A cysteine in a loop near the amino terminus is the most distinctive residue of this site, because its backbone forms a hydrogen bond with the binder's own backbone. The target is a bacterial putative zinc ribbon domain-containing protein, and the binder is a nanobody of 119 residues. Every structure and binding effect described here is a computational prediction, not a measurement.

Target sequence: MHNNTCLACGMPLNDKSDFGMKNEQGSFCKHCITPDQKVKSCEEIFNGGVQFFMTAIPGTEKNFAERIVRKNMNNLPYWKKNKSLCLKGAIATDKEFQEILSKLG

Starting binder: EVQLVESGGGLVQAGGSLRLFCAASGFIPDGSHDAWLRQAPGKRREWVALILFNGKTFYAKSVKDRFTISRDNAKNTVSLQMNSLKPEDTAIYFCAKIALFIISISVSWGQGTQVTVSS

Computed backbone of the complex, before any changes:
């Protein structure tokens, strides 16, 4: 209930066009809900994030993208409570995180 | 929308020091990382320093031990202390605020501030 951000992926919801739905836990962006107004599964969001990073940063290996997404999802309170097998595995180190951030800047 | 404004650039003699500031206003995404980059004439923009949301810092080899990035969350400012400046440090310096979400990336830039180091 603090900032207007998507609970499932963290993106800001300042633009009405990004809004998907709201429930008792909070707000979700349109990219994180199913057509029948349910939050996408952990696996759906994880796989979407992996594909996003591989597309947005060409040359990114799948395993590296997985470690980045796993780190980011594990840092969201929404997914910390859900001890899903979806997020089991290695997470990116701070050094690896720095490397990808340096390519964006 | 976050807005970033750099200040503190100028002309300085080799061996001197400058402190750059980056003021952030507007909506600042949670978990944002902060960076300084620079672009010298005729060269590609290069990263200089990075401070992660968790406070960990990283530096390009060319500036390590001479430059220090810091962040003041109370003032929404990020600074770059530049010591032992060399003519090779002459560039436009940009601050950036970067947020990696699961399915999107947000990068915001300032307009840049000129640093000129004379011999």
């Amino acid at each position: 209930m603090h900032n207007n951000t998507c609970l499932a992926c963290g993106m800001p919801l300042n633009d009405k066009s990004d809004f998907g739905m709201k429930n008792e836990q909070g707000s979700f962006c349109k990219h994180c809900i199913t057509p029948d107004q349910k939050v996408k599964s952990c696996e759906e969001i994880f796989n979407g994030g992996v594909q996003f990073f591989m597309t947005a940063i060409p040359g990114t290996e799948k395993n590296f993208a997985e470690r980045i997404v796993r780190k980011n999802m594990n840092n969201l309170p929404y997914w910390k409570k859900n001890k899903s097998l979806c997020l089991k595995g290695a997470i990116a180190t701070d050094k690896e995180f720095q490397e990808i951030l340096s390519k964006l800047g | 929308e976050v807005q970033l404004v750099e200040s503190g650039g100028g002309l300085v003699q080799a061996g001197g020091s400058l402190r750059l500031f980056c003021a952030a206003s507007g909506f600042i995404p949670d978990g944002s990382h902060d960076a300084w980059l620079r672009q010298a004439p005729g060269k590609r923009r290069e990263w200089v320093a990075l401070i992660l949301f968790n406070g960990k810092t990283f530096y390009a080899k060319s500036v390590k031990d001479r430059f220090t990035i810091s962040r003041d969350n109370a003032k929404n400012t990020v600074s770059l202390q530049m010591n032992s400046l060399k003519p090779e440090d002459t560039a436009i310096y940009f601050c950036a605020k970067i947020a990696l979400f699961i399915i999107s990336i947000s990068v915001s830039w300032g307009q840049g501030t000129q640093v000129t180091v004379s011999s």

Residues are numbered sequentially along each chain, not by an antibody scheme. The binder's third complementarity-determining region, CDR3, lies against the loop carrying target Cys9 and against neighbouring helices. CDR2, with parts of CDR1 and the framework, covers the target's largely helical end, from Asp94 to Gly105. Each variant is made from the current lead, initially the starting binder, and its substitutions are carried forward only where stated.

## Variant 1: positions 33 and 58

Consider leucine in place of His33 and aspartate in place of Phe58, which together greatly worsen predicted binding. In the current lead, His33 of CDR1 rests on target Phe97 and Leu101, while Phe58 of CDR2 covers target Asp94, Lys95 and Gln98. The variant cannot be placed reliably. Aspartate may repel target Asp94, but neither substitution is isolated.

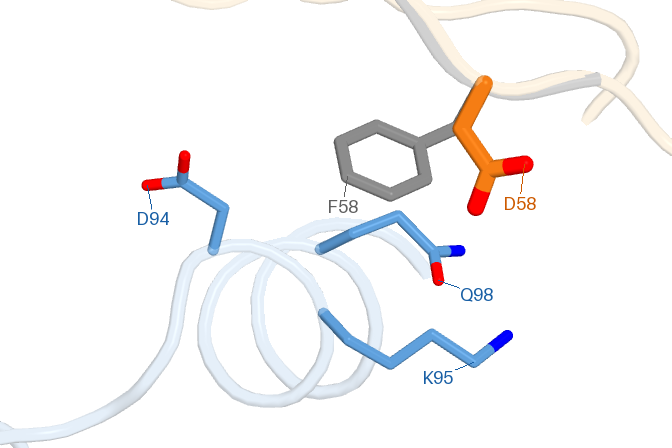
Aspartate (orange) in place of Phe58 (gray), overlaid on the earlier design's pose, with target Asp94, Lys95 and Gln98 (blue). In every panel, a dashed line is a polar contact in that particular model; a bond that most other predictions lack is treated as absent in the text.

## Variant 2: positions 33 and 101

Asparagine in place of His33, with glycine in place of Phe101, makes predicted binding little different. Asn33 still meets target Leu101, but Gly101 gives up the ring's packing against target Gly10, Met11 and Pro12. New contacts may compensate: binder Phe53 reaches target Asn75 and Phe97, and binder Ile102 reaches target Val69.

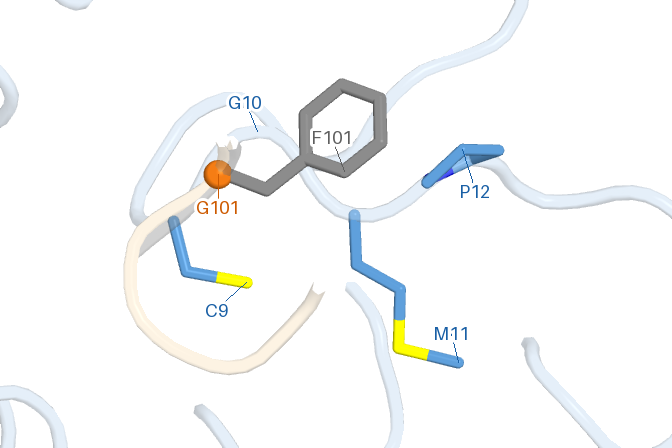
Glycine in place of Phe101, with target Cys9, Gly10, Met11 and Pro12.

## Variant 3: positions 56 and 101

Predicted affinity with arginine in place of Lys56 and valine in place of Phe101 is compromised. Lys56 only grazes target Asp94, whereas Phe101 lies along the target's cysteine loop. Branched valine might suit CDR3 less well than flexible glycine, but with paired substitutions and no dependable structure, the cause remains open.

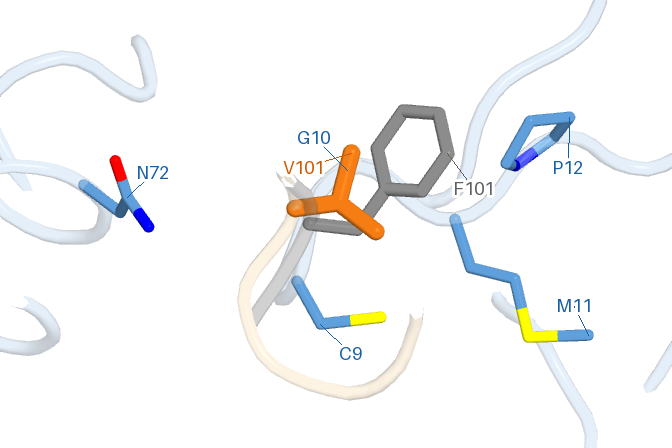
Valine in place of Phe101, with target Cys9 through Pro12 and Asn72.

## Variant 4: positions 52 and 105

Relative to the current lead, phenylalanine in place of Leu52 and tryptophan in place of Ile105 are predicted to make a far poorer binder. Leu52 sits against target Asp94, and Ile105 among target Phe52, Phe53 and Leu104. Both replacements are larger, which suggests crowding, although the variant's position on the target is uncertain.

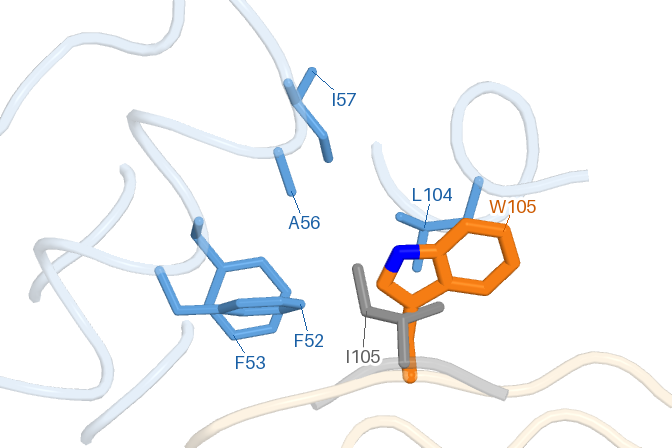
Tryptophan in place of Ile105, with target Phe52, Phe53, Ala56, Ile57 and Leu104.

## Variant 5: position 33

Consider methionine in place of His33, which sharply worsens predicted binding. No reliable arrangement emerges to replace the histidine's packing on target Phe97 and Leu101. Although these partners are hydrophobic, a flexible nonpolar chain seems a poor substitute for the compact polar ring.

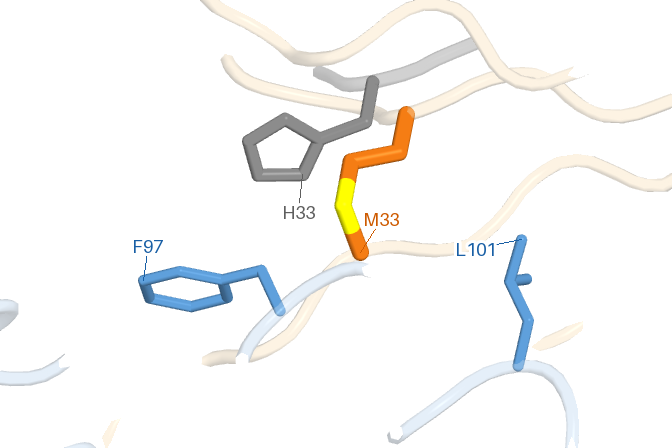
Methionine in place of His33, with target Phe97 and Leu101.

## Variant 6: position 58

Proline in place of Phe58 makes computed binding weaker. The model gives no trustworthy complex, but proline probably cannot span target Asp94, Lys95 and Gln98 as the aromatic ring does. Lacking an amide hydrogen, it may also disturb the binder's backbone.

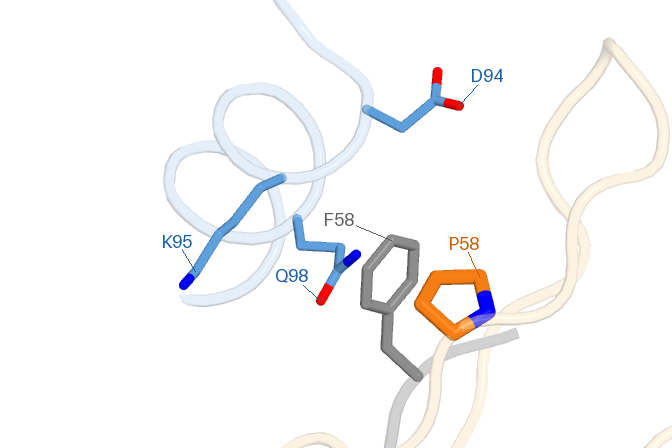
Proline in place of Phe58, with target Asp94, Lys95 and Gln98.

## Variant 7: position 33

Expected affinity with valine in place of His33 is reduced. Whether valine still reaches target Phe97 and Leu101 is unresolved. Leucine, methionine and valine all appear in poorer variants, while asparagine appears in a neutral one, suggesting that this position prefers a polar side chain.

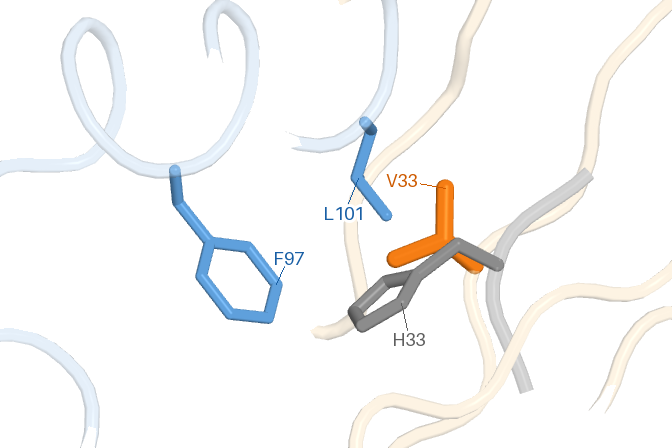
Valine in place of His33, with target Phe97 and Leu101.

## Variant 8: position 102

Relative to the current lead, valine in place of Ile102 makes a better predicted binder. This CDR3 residue keeps its backbone hydrogen bond to target Cys9 and its packing on target Cys9, Asn72 and Met73, but loses target Ile45 and Leu76. Binder Asp30 also loses its hydrogen bond to target Asn3. These losses do not explain the gain, though a smaller residue may seat more easily. Val102 is carried forward.

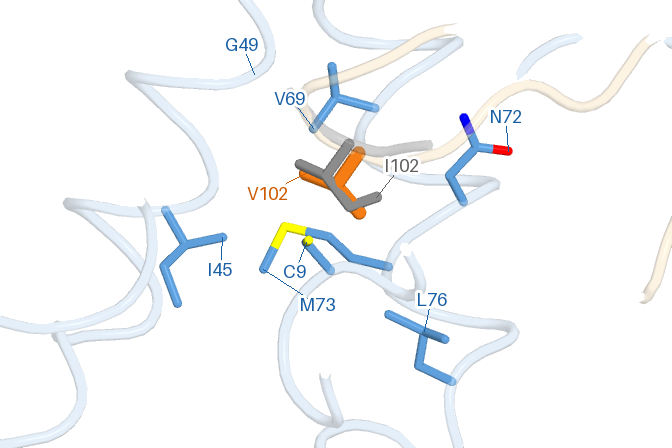
Valine in place of Ile102, with target Cys9, Ile45, Asn72, Met73 and Leu76.

## Variant 9: positions 52 and 102

Consider lysine in place of Leu52 and tryptophan in place of Val102, which together severely weaken modelled binding. No convincing complex results, even though lysine could in principle pair with target Asp94. Tryptophan may overfill valine's space among target Cys9, Asn72 and Met73, but either substitution could be responsible.

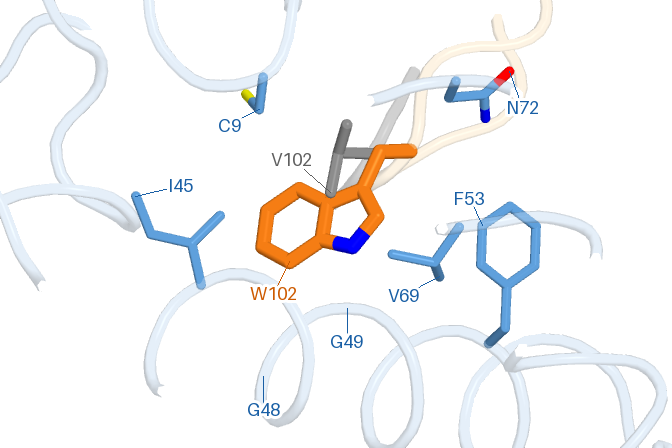
Tryptophan in place of Val102, with target Cys9, Ile45, Phe53, Val69 and Asn72.

## Variant 10: position 27

Serine in place of Phe27 leaves predicted binding about the same. The CDR1 ring leans on target Pro12, whereas serine makes no lasting contact with the target. This packing therefore seems to contribute little.

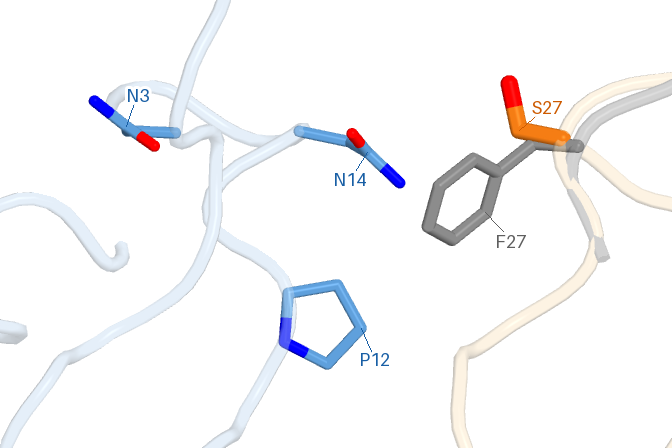
Serine in place of Phe27, with target Asn3, Pro12 and Asn14.

## Variant 11: positions 52 and 98

Computed affinity with threonine in place of Leu52 and valine in place of Ile98 is compromised. Val98 in CDR3 retains contact with target Leu101, but Thr52 no longer holds against target Asp94. Binder Asn54 loses its hydrogen bond to that aspartate, and binder Phe58 loses target Lys95.

A new salt bridge from binder Lys56 to target Asp94 and a hydrogen bond from the backbone of binder Phe101 to target Asn72 apparently fail to compensate. The losses cluster in CDR2, pointing to position 52 without isolating it.

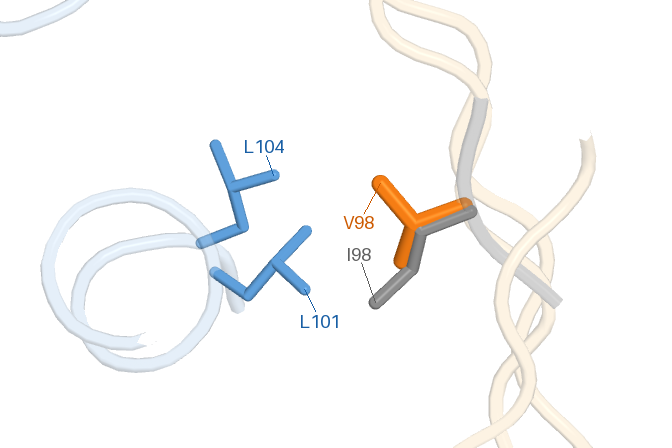
Valine in place of Ile98, with target Leu101 and Leu104.

## Variant 12: position 52

Compared with the current lead, histidine in place of Leu52 is predicted to make a much poorer binder. Leucine's contact with target Asp94 gives way to an uncertain interface. Aromatic, charged and small polar replacements all occur in poorer variants, so leucine's aliphatic shape probably matters even beside an acidic residue.

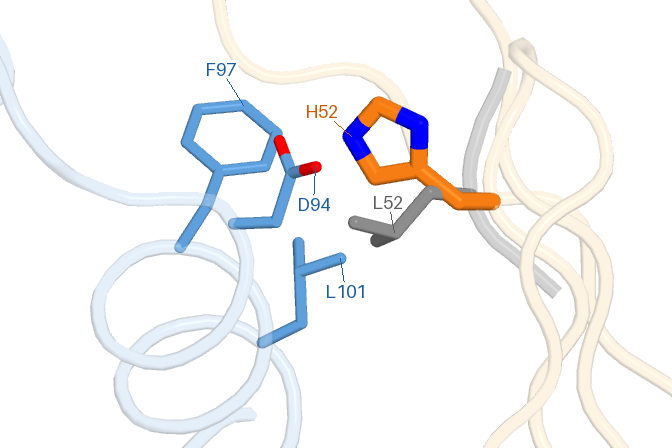
Histidine in place of Leu52, with target Asp94, Phe97 and Leu101.

## Variant 13: positions 103 and 107

Consider leucine in place of Ile103 and phenylalanine in place of Val107, both in CDR3, which together improve predicted binding. Leu103 keeps target Cys9 and His31 and adds target Gly48. Phe107 keeps target Leu104 and adds target Gly105, which binder Trp109 relinquishes. Glycines leave backbone exposed for close packing, so either substitution may help. Both are carried forward.

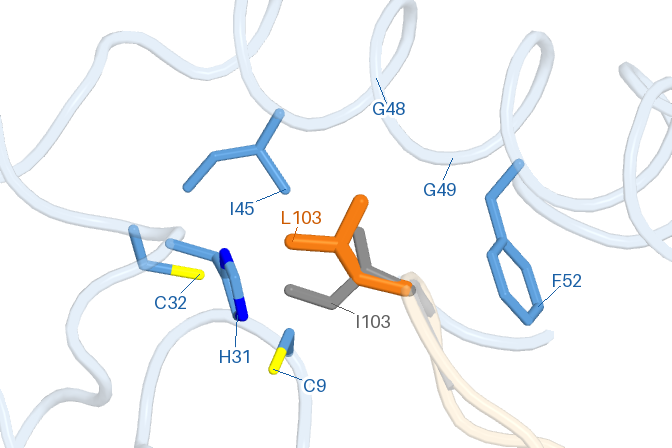
Leucine in place of Ile103, with target Cys9, His31 and Gly48.

## Variant 14: position 103

Phenylalanine in place of Leu103 makes modelled binding essentially no different. The ring retains leucine's partners and adds target Cys32, Ile45 and Gly49, while binder Val102 loses target Asn72. Broader packing at one position may be offset by a poorer fit at its neighbour.

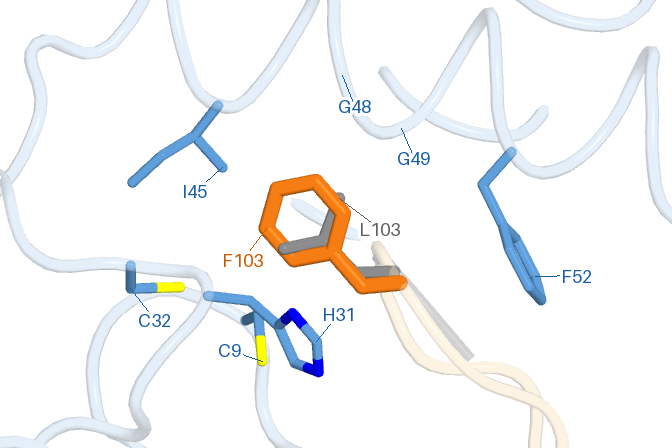
Phenylalanine in place of Leu103, with target Cys9, His31, Cys32, Ile45, Gly48 and Gly49.

## Variant 15: position 27

Predicted affinity with tyrosine in place of Phe27 is practically unaltered. Either ring rests on target Pro12, and the added hydroxyl gains no hydrogen bond to the target. As with serine, the position appears permissive.

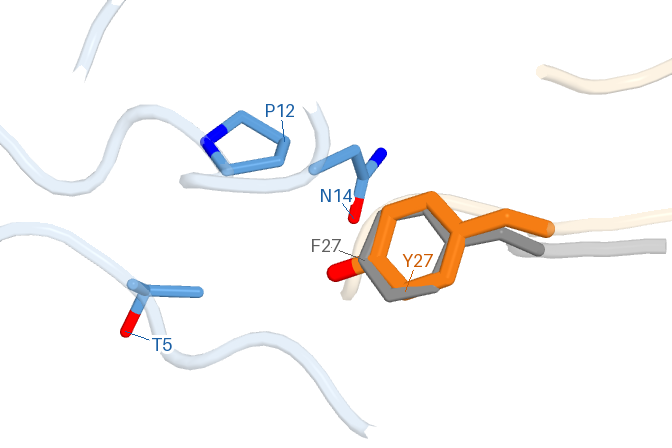
Tyrosine in place of Phe27, with target Thr5, Pro12 and Asn14.

## Variant 16: position 50

Relative to the current lead, arginine in place of Leu50 is expected to make a better binder. This CDR2 side chain preserves the packing on target Gln98 and Leu101 and adds hydrogen bonds to target Gln98 and the backbone of target Gly105. Binder Ile98 also gains target Leu104. Arginine's stem plausibly does leucine's work while its charged tip reaches polar partners. Arg50 is carried forward.

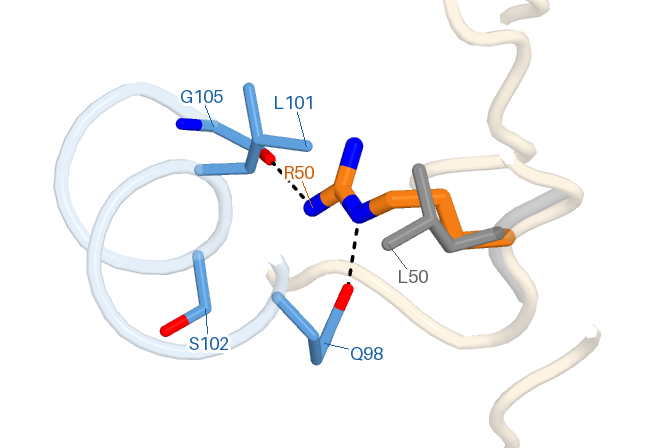
Arginine in place of Leu50, with target Gln98, Leu101, Ser102 and Gly105.

## Variant 17: positions 27 and 100

Consider glycine in place of Phe27 and isoleucine in place of Leu100, which together worsen computed binding. Gly27 loses target Pro12, as serine does without evident cost. Ile100 keeps target Phe53, Phe97 and Leu101 and adds target Leu104. The contacts leave the decline unexplained; a looser CDR1 or altered branching in CDR3 could contribute.

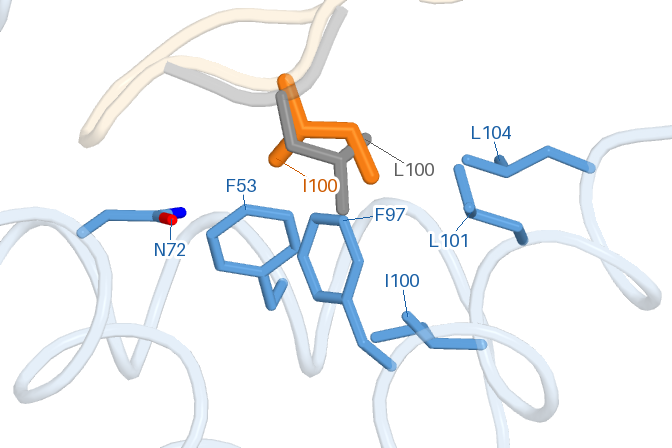
Isoleucine in place of Leu100, with target Phe53, Phe97, Leu101 and Leu104.

## Variant 18: positions 50 and 104

Leucine in place of Arg50, with glycine in place of Ser104, makes predicted binding weaker. Leucine keeps the packing but forfeits the hydrogen bonds to target Gln98 and Gly105, and binder Ile98 loses target Leu104. Binder position 104 only brushes the target in either form. Variant 16 makes the reversion the likely cause, although glycine may contribute.

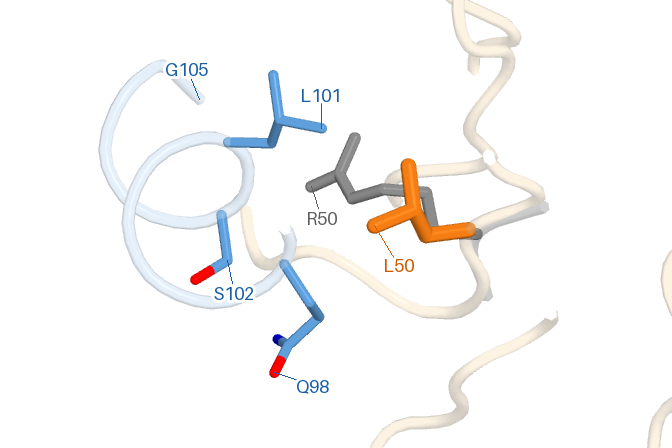
Leucine in place of Arg50, with target Gln98, Leu101, Ser102 and Gly105.

## Variant 19: position 50

Modelled affinity with tryptophan in place of Arg50 is diminished. Trp50 lies against target Gln98, Leu101 and Ser102, and both it and binder Trp47 form hydrogen bonds to that serine. However, arginine's hydrogen bonds disappear, binder Trp47 loses target Gln98, and binder Ile98 loses target Leu104. The new interactions seem worth less than those they replace.

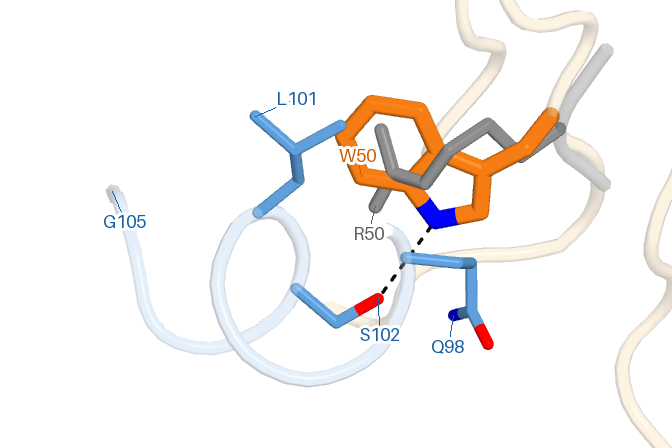
Tryptophan in place of Arg50, with target Gln98, Leu101, Ser102 and Gly105.

## The final design

The best design overall is variant 16, which carries Arg50, Val102, Leu103 and Phe107. It ranks far above the starting binder in predicted binding, and its interface is modelled with confidence.

Final sequence: EVQLVESGGGLVQAGGSLRLFCAASGFIPDGSHDAWLRQAPGKRREWVARILFNGKTFYAKSVKDRFTISRDNAKNTVSLQMNSLKPEDTAIYFCAKIALFVLSISFSWGQGTQVTVSS

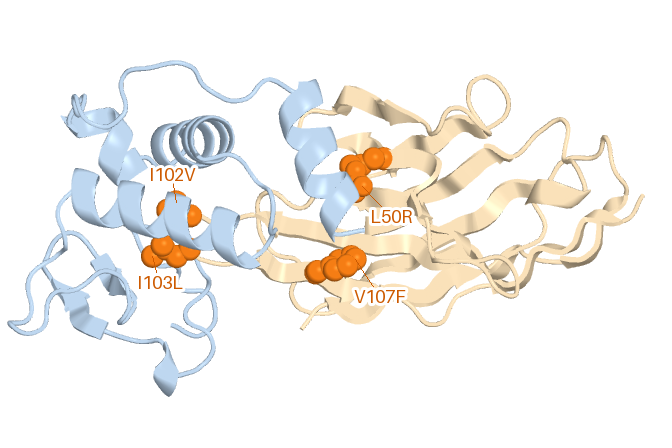
The final complex, with the target pale blue, the binder pale orange and the side chains that differ from the start as orange spheres.

## What the target wants from a binder

The predictions favor a hydrophobic CDR3 with carefully sized side chains. Valine at binder position 102 keeps the backbone hydrogen bond to target Cys9, and leucine or phenylalanine at 103 reaches target His31 and Gly48. Binder Ile98, Leu100, Ile105 and Phe107 together cover the nonpolar surface formed by target Phe52, Phe53, Phe97, Leu101 and Leu104.

Along the target's last helix, they favor packing combined with well-placed polar groups. On the binder, this means arginine at 50, leucine at 52 beside the hydrogen-bonding Asn54, phenylalanine at 58, and histidine or perhaps asparagine at 33. Position 27 accepts serine or tyrosine.

They disfavor aliphatic residues or methionine at binder position 33, histidine at 52, proline at 58, and exchanging Arg50 for leucine or tryptophan. The other replacements tried at 52, aspartate at 58, and tryptophan at 102 or 105 are also best avoided, although the evidence against them comes only from paired substitutions.